Engineer: The target is the light-independent protochlorophyllide reductase subunit B-like C-terminal domain-containing protein from Chloroflexota.

Target sequence: MGQTQEGGILKTMSWDDELWRKLKDAISPMPPFIRKKALKMIIEASEDFAQERGAEIVEEEDLVRAAREKVPDLVRQSVMDALAEQGIRTNGLM

Starting binder: HLSPAEQRRENLRILRILLRILSRKIRIARRNGKPKIAKEAEEKRNDFIEMAKEGEDAAAVRRNLEFLVKMLIKAL

Predicted structure:
């Protein structure tokens, strides 16, 4: 029911609606192939972290942790900057 | 105004230039003591080379290479 296909990627958990929108906006400037892979990686890691803490809804802390810990070194700072531009609290958690 | 074939040739020409730039930046990343970043960039470069050889949309591959070069420059 809450599954959404985005660039061939399916979320399998509910996400806070504003958080989901911010993620999509942060990733949208990326080129097609990189965007698809980045989005898949971030969604899967965020959902894993939410499940790890026993949550039913993916929240901001899960997304920030996913970006910090699971995104490749090459693009990590750029991803973190893009999330911060959308109003996601990434400072002090590096 | 370019035909589809002319657009493909132009995009492939630009791809070759971007690959040369990218390979140079990967070598610099290794010399700067950033071997994990260099390895990540090299793996992506090789993926895009293969996509281009398989006839993937040359304009899309070009845009991904441009992004990769930009990210690598920021990481140096």
């Amino acid at each position: 029911m809450g599954q959404t296909q985005e660039g061939g990627i399916l979320k399998t958990m509910s996400w806070d609606d504003e958080l989901w929108r911010k993620l999509k906006d942060a990733i949208s400037p990326m080129p097609p192939f990189i965007r698809k892979k980045a989005l898949k990686m971030i969604i899967e890691a965020s959902e894993d972290f939410a499940q790890e803490r026993g949550a039913e809804i993916v929240e901001e802390e899960d997304l920030v942790r996913a970006a910090r810990e699971k995104v490749p070194d090459l693009v990590r700072q750029s991803v973190m900057d893009a999330l911060a531009e959308q109003g996601i609290r990434t400072n002090g958690l590096m | 105004h370019l035909s589809p074939a002319e657009q493909r040739r132009e995009n492939l020409r630009i791809l070759r230039i971007l690959l040369r730039i990218l390979s140079r930046k990967i070598r610099i990343a290794r010399r700067n003591g950033k071997p994990k970043i260099a390895k990540e960039a090299e793996e992506k470069r090789n993926d895009f080379i293969e996509m281009a050889k398989e006839g993937e949309d040359a304009a899309a591959v070009r845009r991904n290479l441009e992004f990769l070069v930009k990210m690598l420059i920021k990481a140096l």

Analyst: All structures and binding effects here are computed predictions; nothing is measured.

Engineer: Suppose the binder has Met51 to Leu, Asn64 to Val and Met71 to Tyr. Met51 touches target Phe33, Asn64 sits against Pro31, Phe33 and Ile34 and hydrogen-bonds to the Ile34 backbone, and Met71 meets Leu74, Val75 and Ser78. Would it become a poorer binder?

Analyst: Yes, a far poorer one in the prediction, with no reliable placement on the target. Valine cannot make the side-chain hydrogen bond, which may matter, but the three replacements share the result.

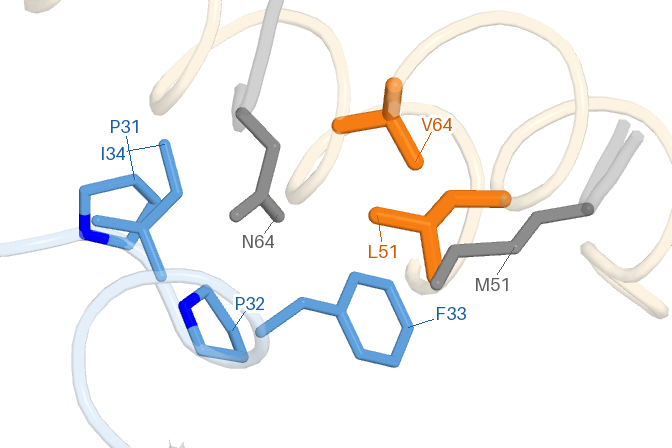
Asn64 to Val and Met51 to Leu on the parent's pose near target Pro31 to Ile34, with old side chains gray, new ones orange and target residues blue. These views use one predicted model apiece and draw its polar contacts as dashes; only those that persist from model to model count as bonds in the text.

Engineer: Would Asn64 to Asp alone, at that same Ile34 backbone contact, be a step backward?

Analyst: No, a predicted step forward, and this design becomes the parent. Asp64 hydrogen-bonds to the backbone of both Phe33 and Ile34 and adds contact with Pro32, while binder Leu68 reaches target Leu74. Backbone NH groups are exposed at the start of a helix, so a carboxylate probably caps this target helix better than an amide does.

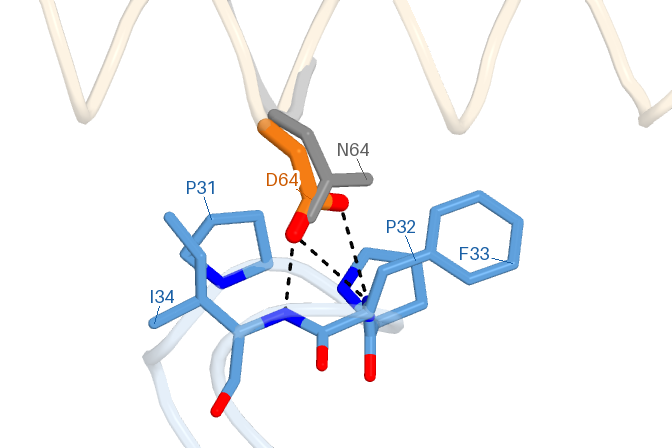
Asn64 to Asp, with target Pro31, Pro32, Phe33 and Ile34.

Engineer: Binder Lys44 lies near the like-charged target Lys37, Phe48 rests on Ile34, and Met71 on Leu74 and Val75. How's binding affected by Lys44 to Gln, Phe48 to Trp and Met71 to Val?

Analyst: Negatively, according to the model. Gln44 gains a hydrogen bond to Lys37, and Trp48 and Val71 keep the same partners, so the contacts don't explain the decline.

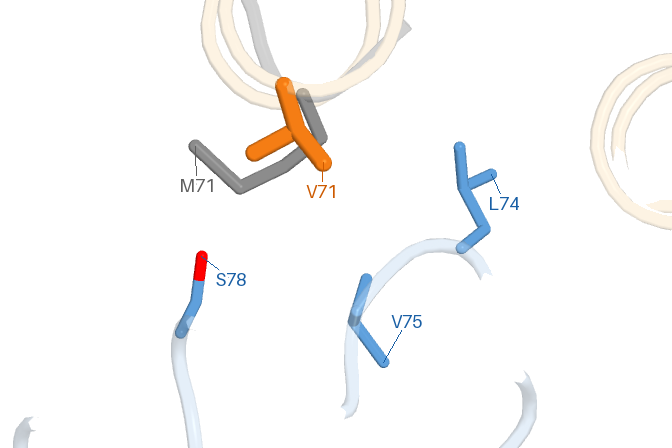
Met71 to Val, with target Leu74, Val75 and Ser78.

Engineer: Do Ala60 to Pro, Arg63 to Tyr and Ala75 to Lys render the binder less effective? Ala60 touches target Phe33, while Arg63 only grazes Pro31 and Pro32, and Ala75 grazes Leu74.

Analyst: Yes, much less effective in the prediction, which finds no convincing pose. Proline could disturb the binder's third helix, though its effect isn't separated from the others.

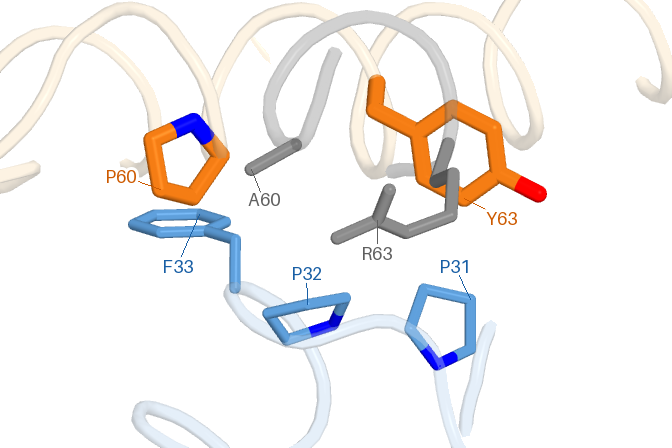
Arg63 to Tyr and Ala60 to Pro, with target Pro31, Pro32 and Phe33.

Engineer: Suppose we have Glu10 to Arg, Ser23 to Asn and Met71 to Glu. The first two sit in the binder's first helix without lasting target contact, and Met71 touches Leu74 and Val75. Is this a poorer binder?

Analyst: No, it's predicted to be a better one, and all three carry forward in the new parent. Glu71 gives up Leu74, keeps Val75 and hydrogen-bonds to Ser78. A polar tip may suit this edge of the hydrophobic patch. Arg10 and Asn23 still make no steady contact, but could help indirectly.

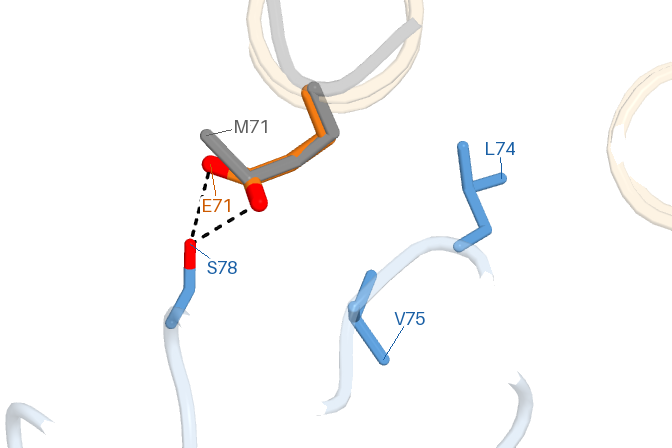
Met71 to Glu, with target Leu74, Val75 and Ser78.

Engineer: Next door, binder Leu72 lies against target Leu74. Would Leu72 to Glu be a step backward?

Analyst: Yes, predicted binding worsens sharply, and the binder has no dependable pose. The likely cost is putting a charge where two leucines shield each other from water. Neighboring positions can need quite different chemistry.

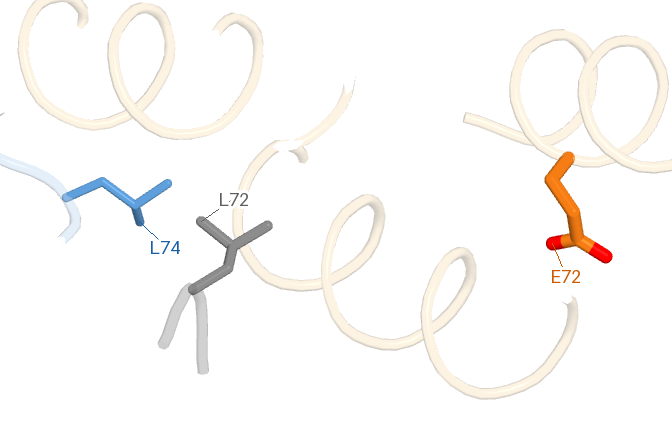
Leu72 to Glu on the parent's pose, with target Leu74.

Engineer: How's binding affected by Ala60 to Gln, where the alanine touches target Phe33?

Analyst: It isn't, really, in the model, so the parent stays. Gln60 keeps Phe33 and also reaches Pro32. There seems to be room for a longer neutral side chain, but little reward.

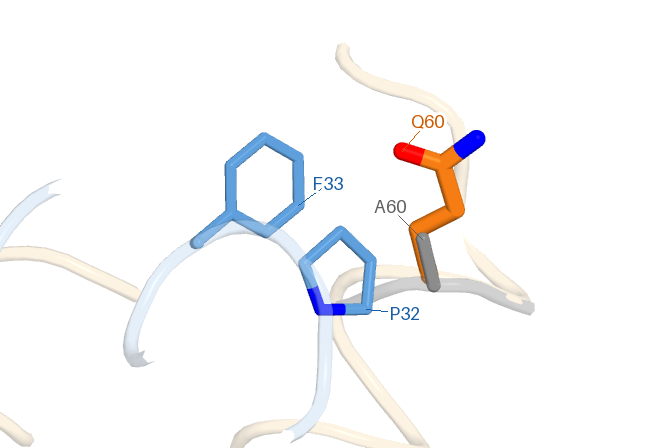
Ala60 to Gln, with target Pro32 and Phe33.

Engineer: Binder Met51 and Ala60 both touch Phe33, and Asp64 bonds to the Phe33 and Ile34 backbone. Do Met51 to Ser, Ala60 to Glu and Asp64 to Arg make the binder less effective?

Analyst: Yes, far less, by prediction, and no trustworthy pose emerges. Arginine cannot accept those backbone hydrogen bonds, and the other replacements make Phe33's surroundings more polar. Any of them could contribute.

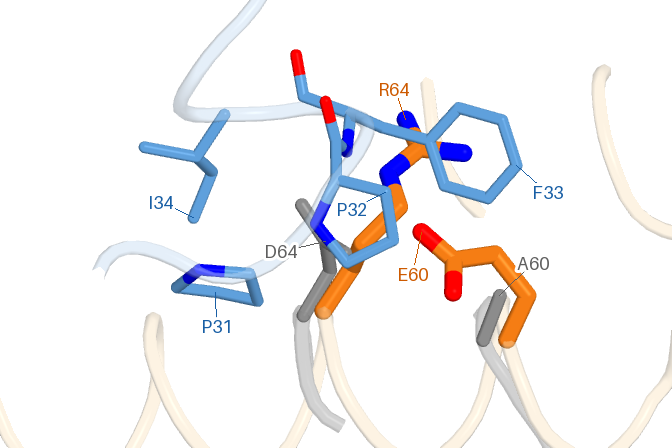
Asp64 to Arg and Ala60 to Glu on the parent's pose, with target Pro31 to Ile34.

Engineer: Suppose Lys44 to Asp and Phe67 to Tyr are present. Lys44 still faces target Lys37, and Phe67 lies on Pro31 and Ile34. Would the binder be poorer?

Analyst: No, the model expects a better one, and this becomes the parent. Asp44 turns a repulsion into a salt bridge with Lys37, while Tyr67 keeps the same ring contacts. The charge reversal is the more obvious explanation, but the pair shares the credit.

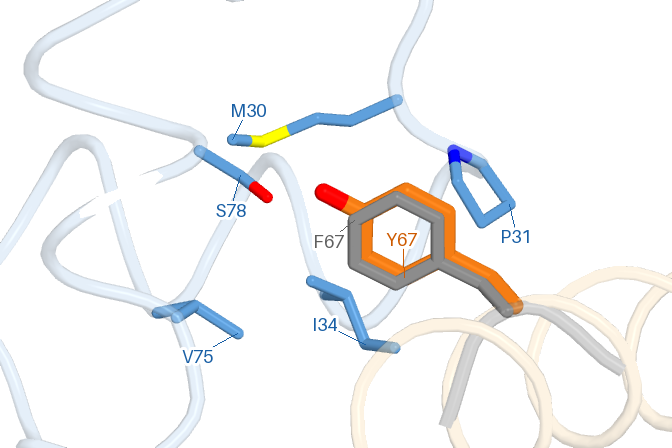
Phe67 to Tyr, with target Met30, Pro31, Ile34, Val75 and Ser78.

Engineer: In the binder's second helix, Lys36 salt-bridges to target Asp73, and Ile37 touches Asp73 and Leu74. Glu40 lies along Pro72 to Leu74, hydrogen-bonding to the Asp73 and Leu74 backbone. Would Lys36 to Arg, Ile37 to Ala and Glu40 to Asp be a step backward?

Analyst: Yes, a long one in the prediction. None of the three keeps steady target contact. Binder Lys74 also loses a hydrogen bond to Ser78, though binder Asp47 gains a salt bridge with target Lys37. The charges are preserved, so reach and shape probably matter at this loop.

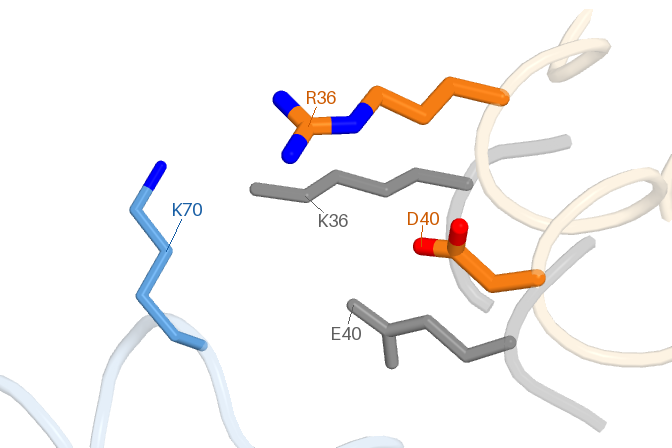
Glu40 to Asp and Lys36 to Arg, with the old binder laid onto the new pose and target Lys70 drawn.

Engineer: How's binding affected by Ala60 to Glu with Tyr67 to Ala? Ala60 touches target Phe33, and Tyr67 covers Pro31 and Ile34.

Analyst: Very negatively, the model says, and the pose shifts. Glu60 has no steady contact, and Ala67 touches Pro31 and Phe33. Binder Phe48 moves from Ile34 to Phe33, Met51 loses Phe33, and Asp64 loses Pro31. Removing the ring plausibly unseats this patch, but the new charge may contribute too.

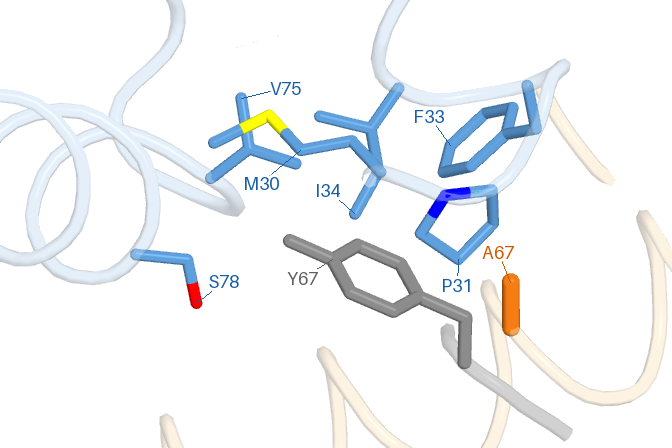
Tyr67 to Ala, with target Met30, Pro31, Phe33, Ile34, Val75 and Ser78.

Engineer: Do Glu40 to Ile, Met51 to Ile and Arg63 to Phe leave the binder less effective? Glu40 holds the Asp73 and Leu74 backbone, Met51 touches Phe33, and Arg63 skims Pro31.

Analyst: Yes, much less effective, as computed. Ile51 and Phe63 keep their predecessors' contacts. Ile40 touches Pro72 and Leu74 without hydrogen bonds, and binder Lys36 and Ile37 both lose Asp73. New contacts elsewhere don't compensate. This suggests that Glu40 anchors the loop for its neighbors, although it isn't changed alone.

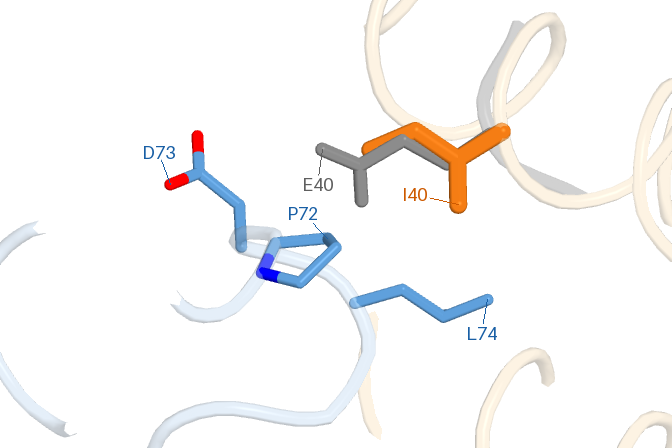
Glu40 to Ile, with target Pro72, Asp73 and Leu74.

Engineer: Binder Lys36 pairs with target Asp73 but also sits near the positive Arg76. Suppose Lys36 to Glu is present. Is it a poorer binder?

Analyst: Yes, a poorer one is predicted. Glu36 hardly reaches Asp73, and the salt bridge is gone. Attraction to Asp73 apparently outweighs any repulsion from Arg76.

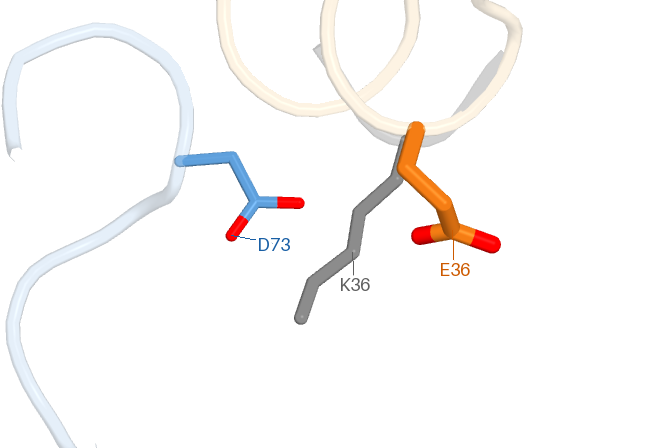
Lys36 to Glu, with target Asp73.

Engineer: Would Arg63 to Lys be a step backward, given that the arginine only brushes target Pro31?

Analyst: No, in the model it's more like standing still, and the parent stays. Lys63 brushes Pro31 too. Either long, positive side chain seems to serve at this peripheral position.

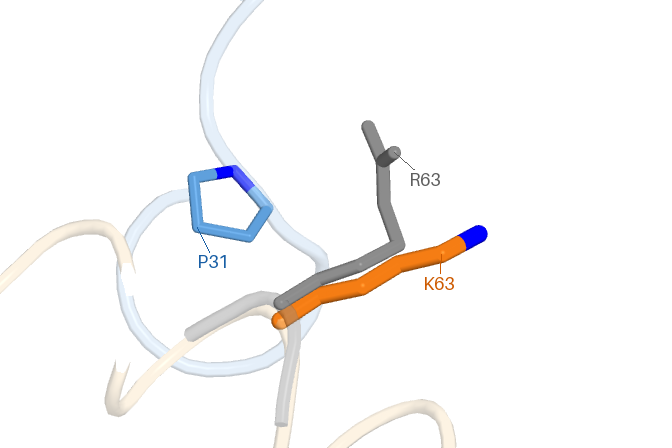
Arg63 to Lys, with target Pro31.

Engineer: How's binding affected by Asn32 to Arg, Pro35 to Glu and Met51 to Leu? Of those binder residues, only Met51 steadily touches the target, at Phe33.

Analyst: Hardly at all, by prediction, so they aren't kept. Leu51 still meets Phe33, and the other two remain off the interface. Leucine seems an adequate hydrophobic substitute, which makes it a less likely cause of the first design's decline.

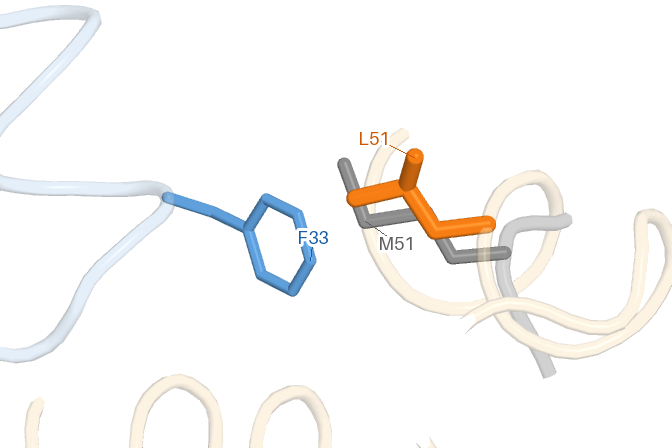
Met51 to Leu, with target Phe33.

Engineer: Do Glu40 to Phe, Met51 to Trp and Leu72 to Val render the binder less effective? The old residues hold the Asp73 and Leu74 backbone, touch Phe33 and touch Leu74, respectively.

Analyst: Yes, far less effective in the prediction, with no credible pose. Phenylalanine cannot supply Glu40's hydrogen bonds, tryptophan may crowd Phe33, and valine has less reach than leucine. Their effects can't be told apart.

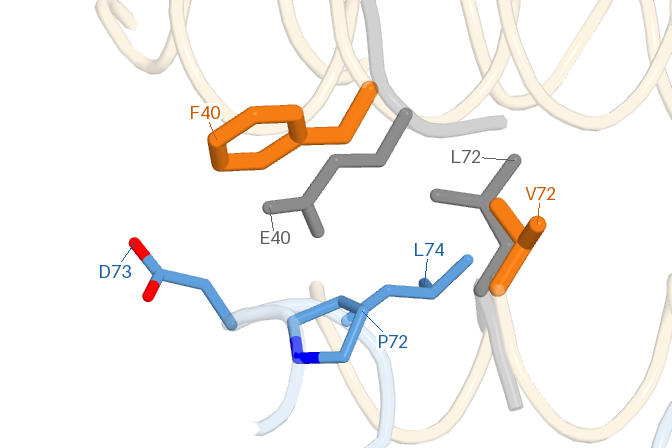
Glu40 to Phe and Leu72 to Val on the parent's pose, with target Pro72, Asp73 and Leu74.

Engineer: Suppose Ala41 to Gly is present, where the alanine just grazes target Leu74. Would the binder be poorer?

Analyst: Yes, poorer as modelled. Gly41 grazes Leu74 too, so the contacts say little. Glycine's flexibility may loosen the helix right beside Glu40.

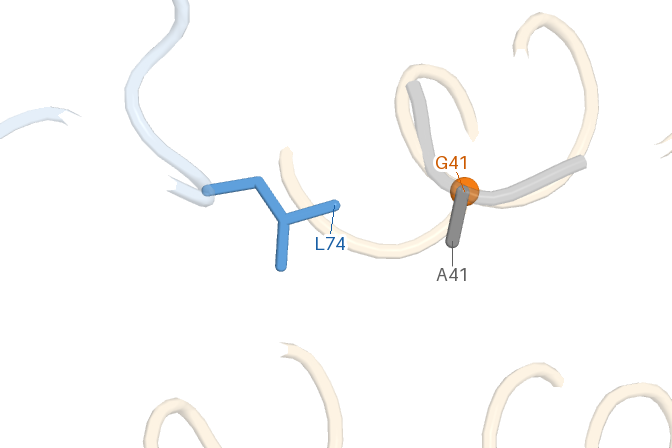
Ala41 to Gly, with target Leu74.

Engineer: Binder Asp44 salt-bridges to target Lys37, Glu71 touches Val75 and bonds to Ser78, and Ala75 skims Leu74. Would Asp44 to Ile, Glu71 to Pro and Ala75 to Met be a step backward?

Analyst: Yes, predicted binding worsens greatly, and the binder finds no reliable position. Isoleucine and proline cannot make those polar contacts, and proline probably bends the third helix, but no replacement can be singled out.

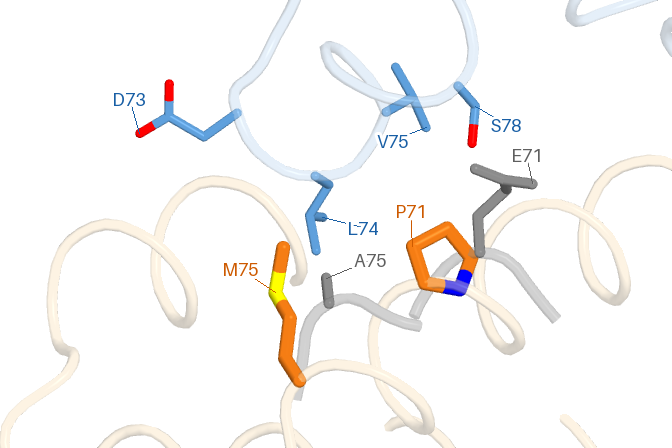
Glu71 to Pro and Ala75 to Met, with target Asp73, Leu74, Val75 and Ser78.

Engineer: Which design is best overall?

Analyst: The parent carrying Glu10 to Arg, Ser23 to Asn, Lys44 to Asp, Asn64 to Asp, Phe67 to Tyr and Met71 to Glu. It's predicted to bind far better than the start, with a confidently modelled interface.

Final binder: HLSPAEQRRRNLRILRILLRILNRKIRIARRNGKPKIAKEAEEDRNDFIEMAKEGEDAAAVRRDLEYLVKELIKAL

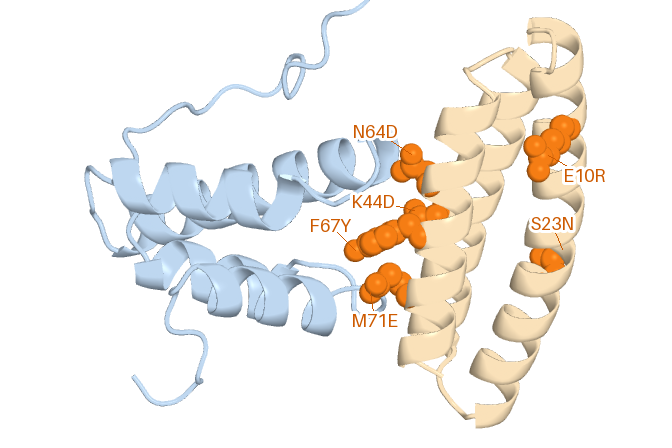
The whole final complex, with the target pale blue, the binder pale orange and side chains that differ from the start as orange spheres.

Engineer: What does this target want from a binder?

Analyst: The predictions favor a binder whose second and third helices grip two patches, each through an acidic side chain bonded to target backbone and surrounded by hydrophobic packing.

At target Pro31 to Ile34, they favor binder Asp64 as the anchor, aromatic rings at 48 and 67, and methionine or leucine at 51. Ala60 and Val61 also meet Phe33, and position 60 tolerates glutamine.

At target Pro72 to Val75, they favor binder Glu40 as the anchor, Lys36 opposite Asp73, and Ile37 and Leu72 against Leu74. Nearby, binder Asp44 complements target Lys37, while binder Glu71 and Lys74 hydrogen-bond to Ser78.

Single replacements argue against glutamate at 36 or 72 and glycine at 41. With less certainty, since these come in combinations, the predictions also discourage replacing either acidic anchor, removing the ring at 67, placing glutamate at 60, or putting proline in the third helix.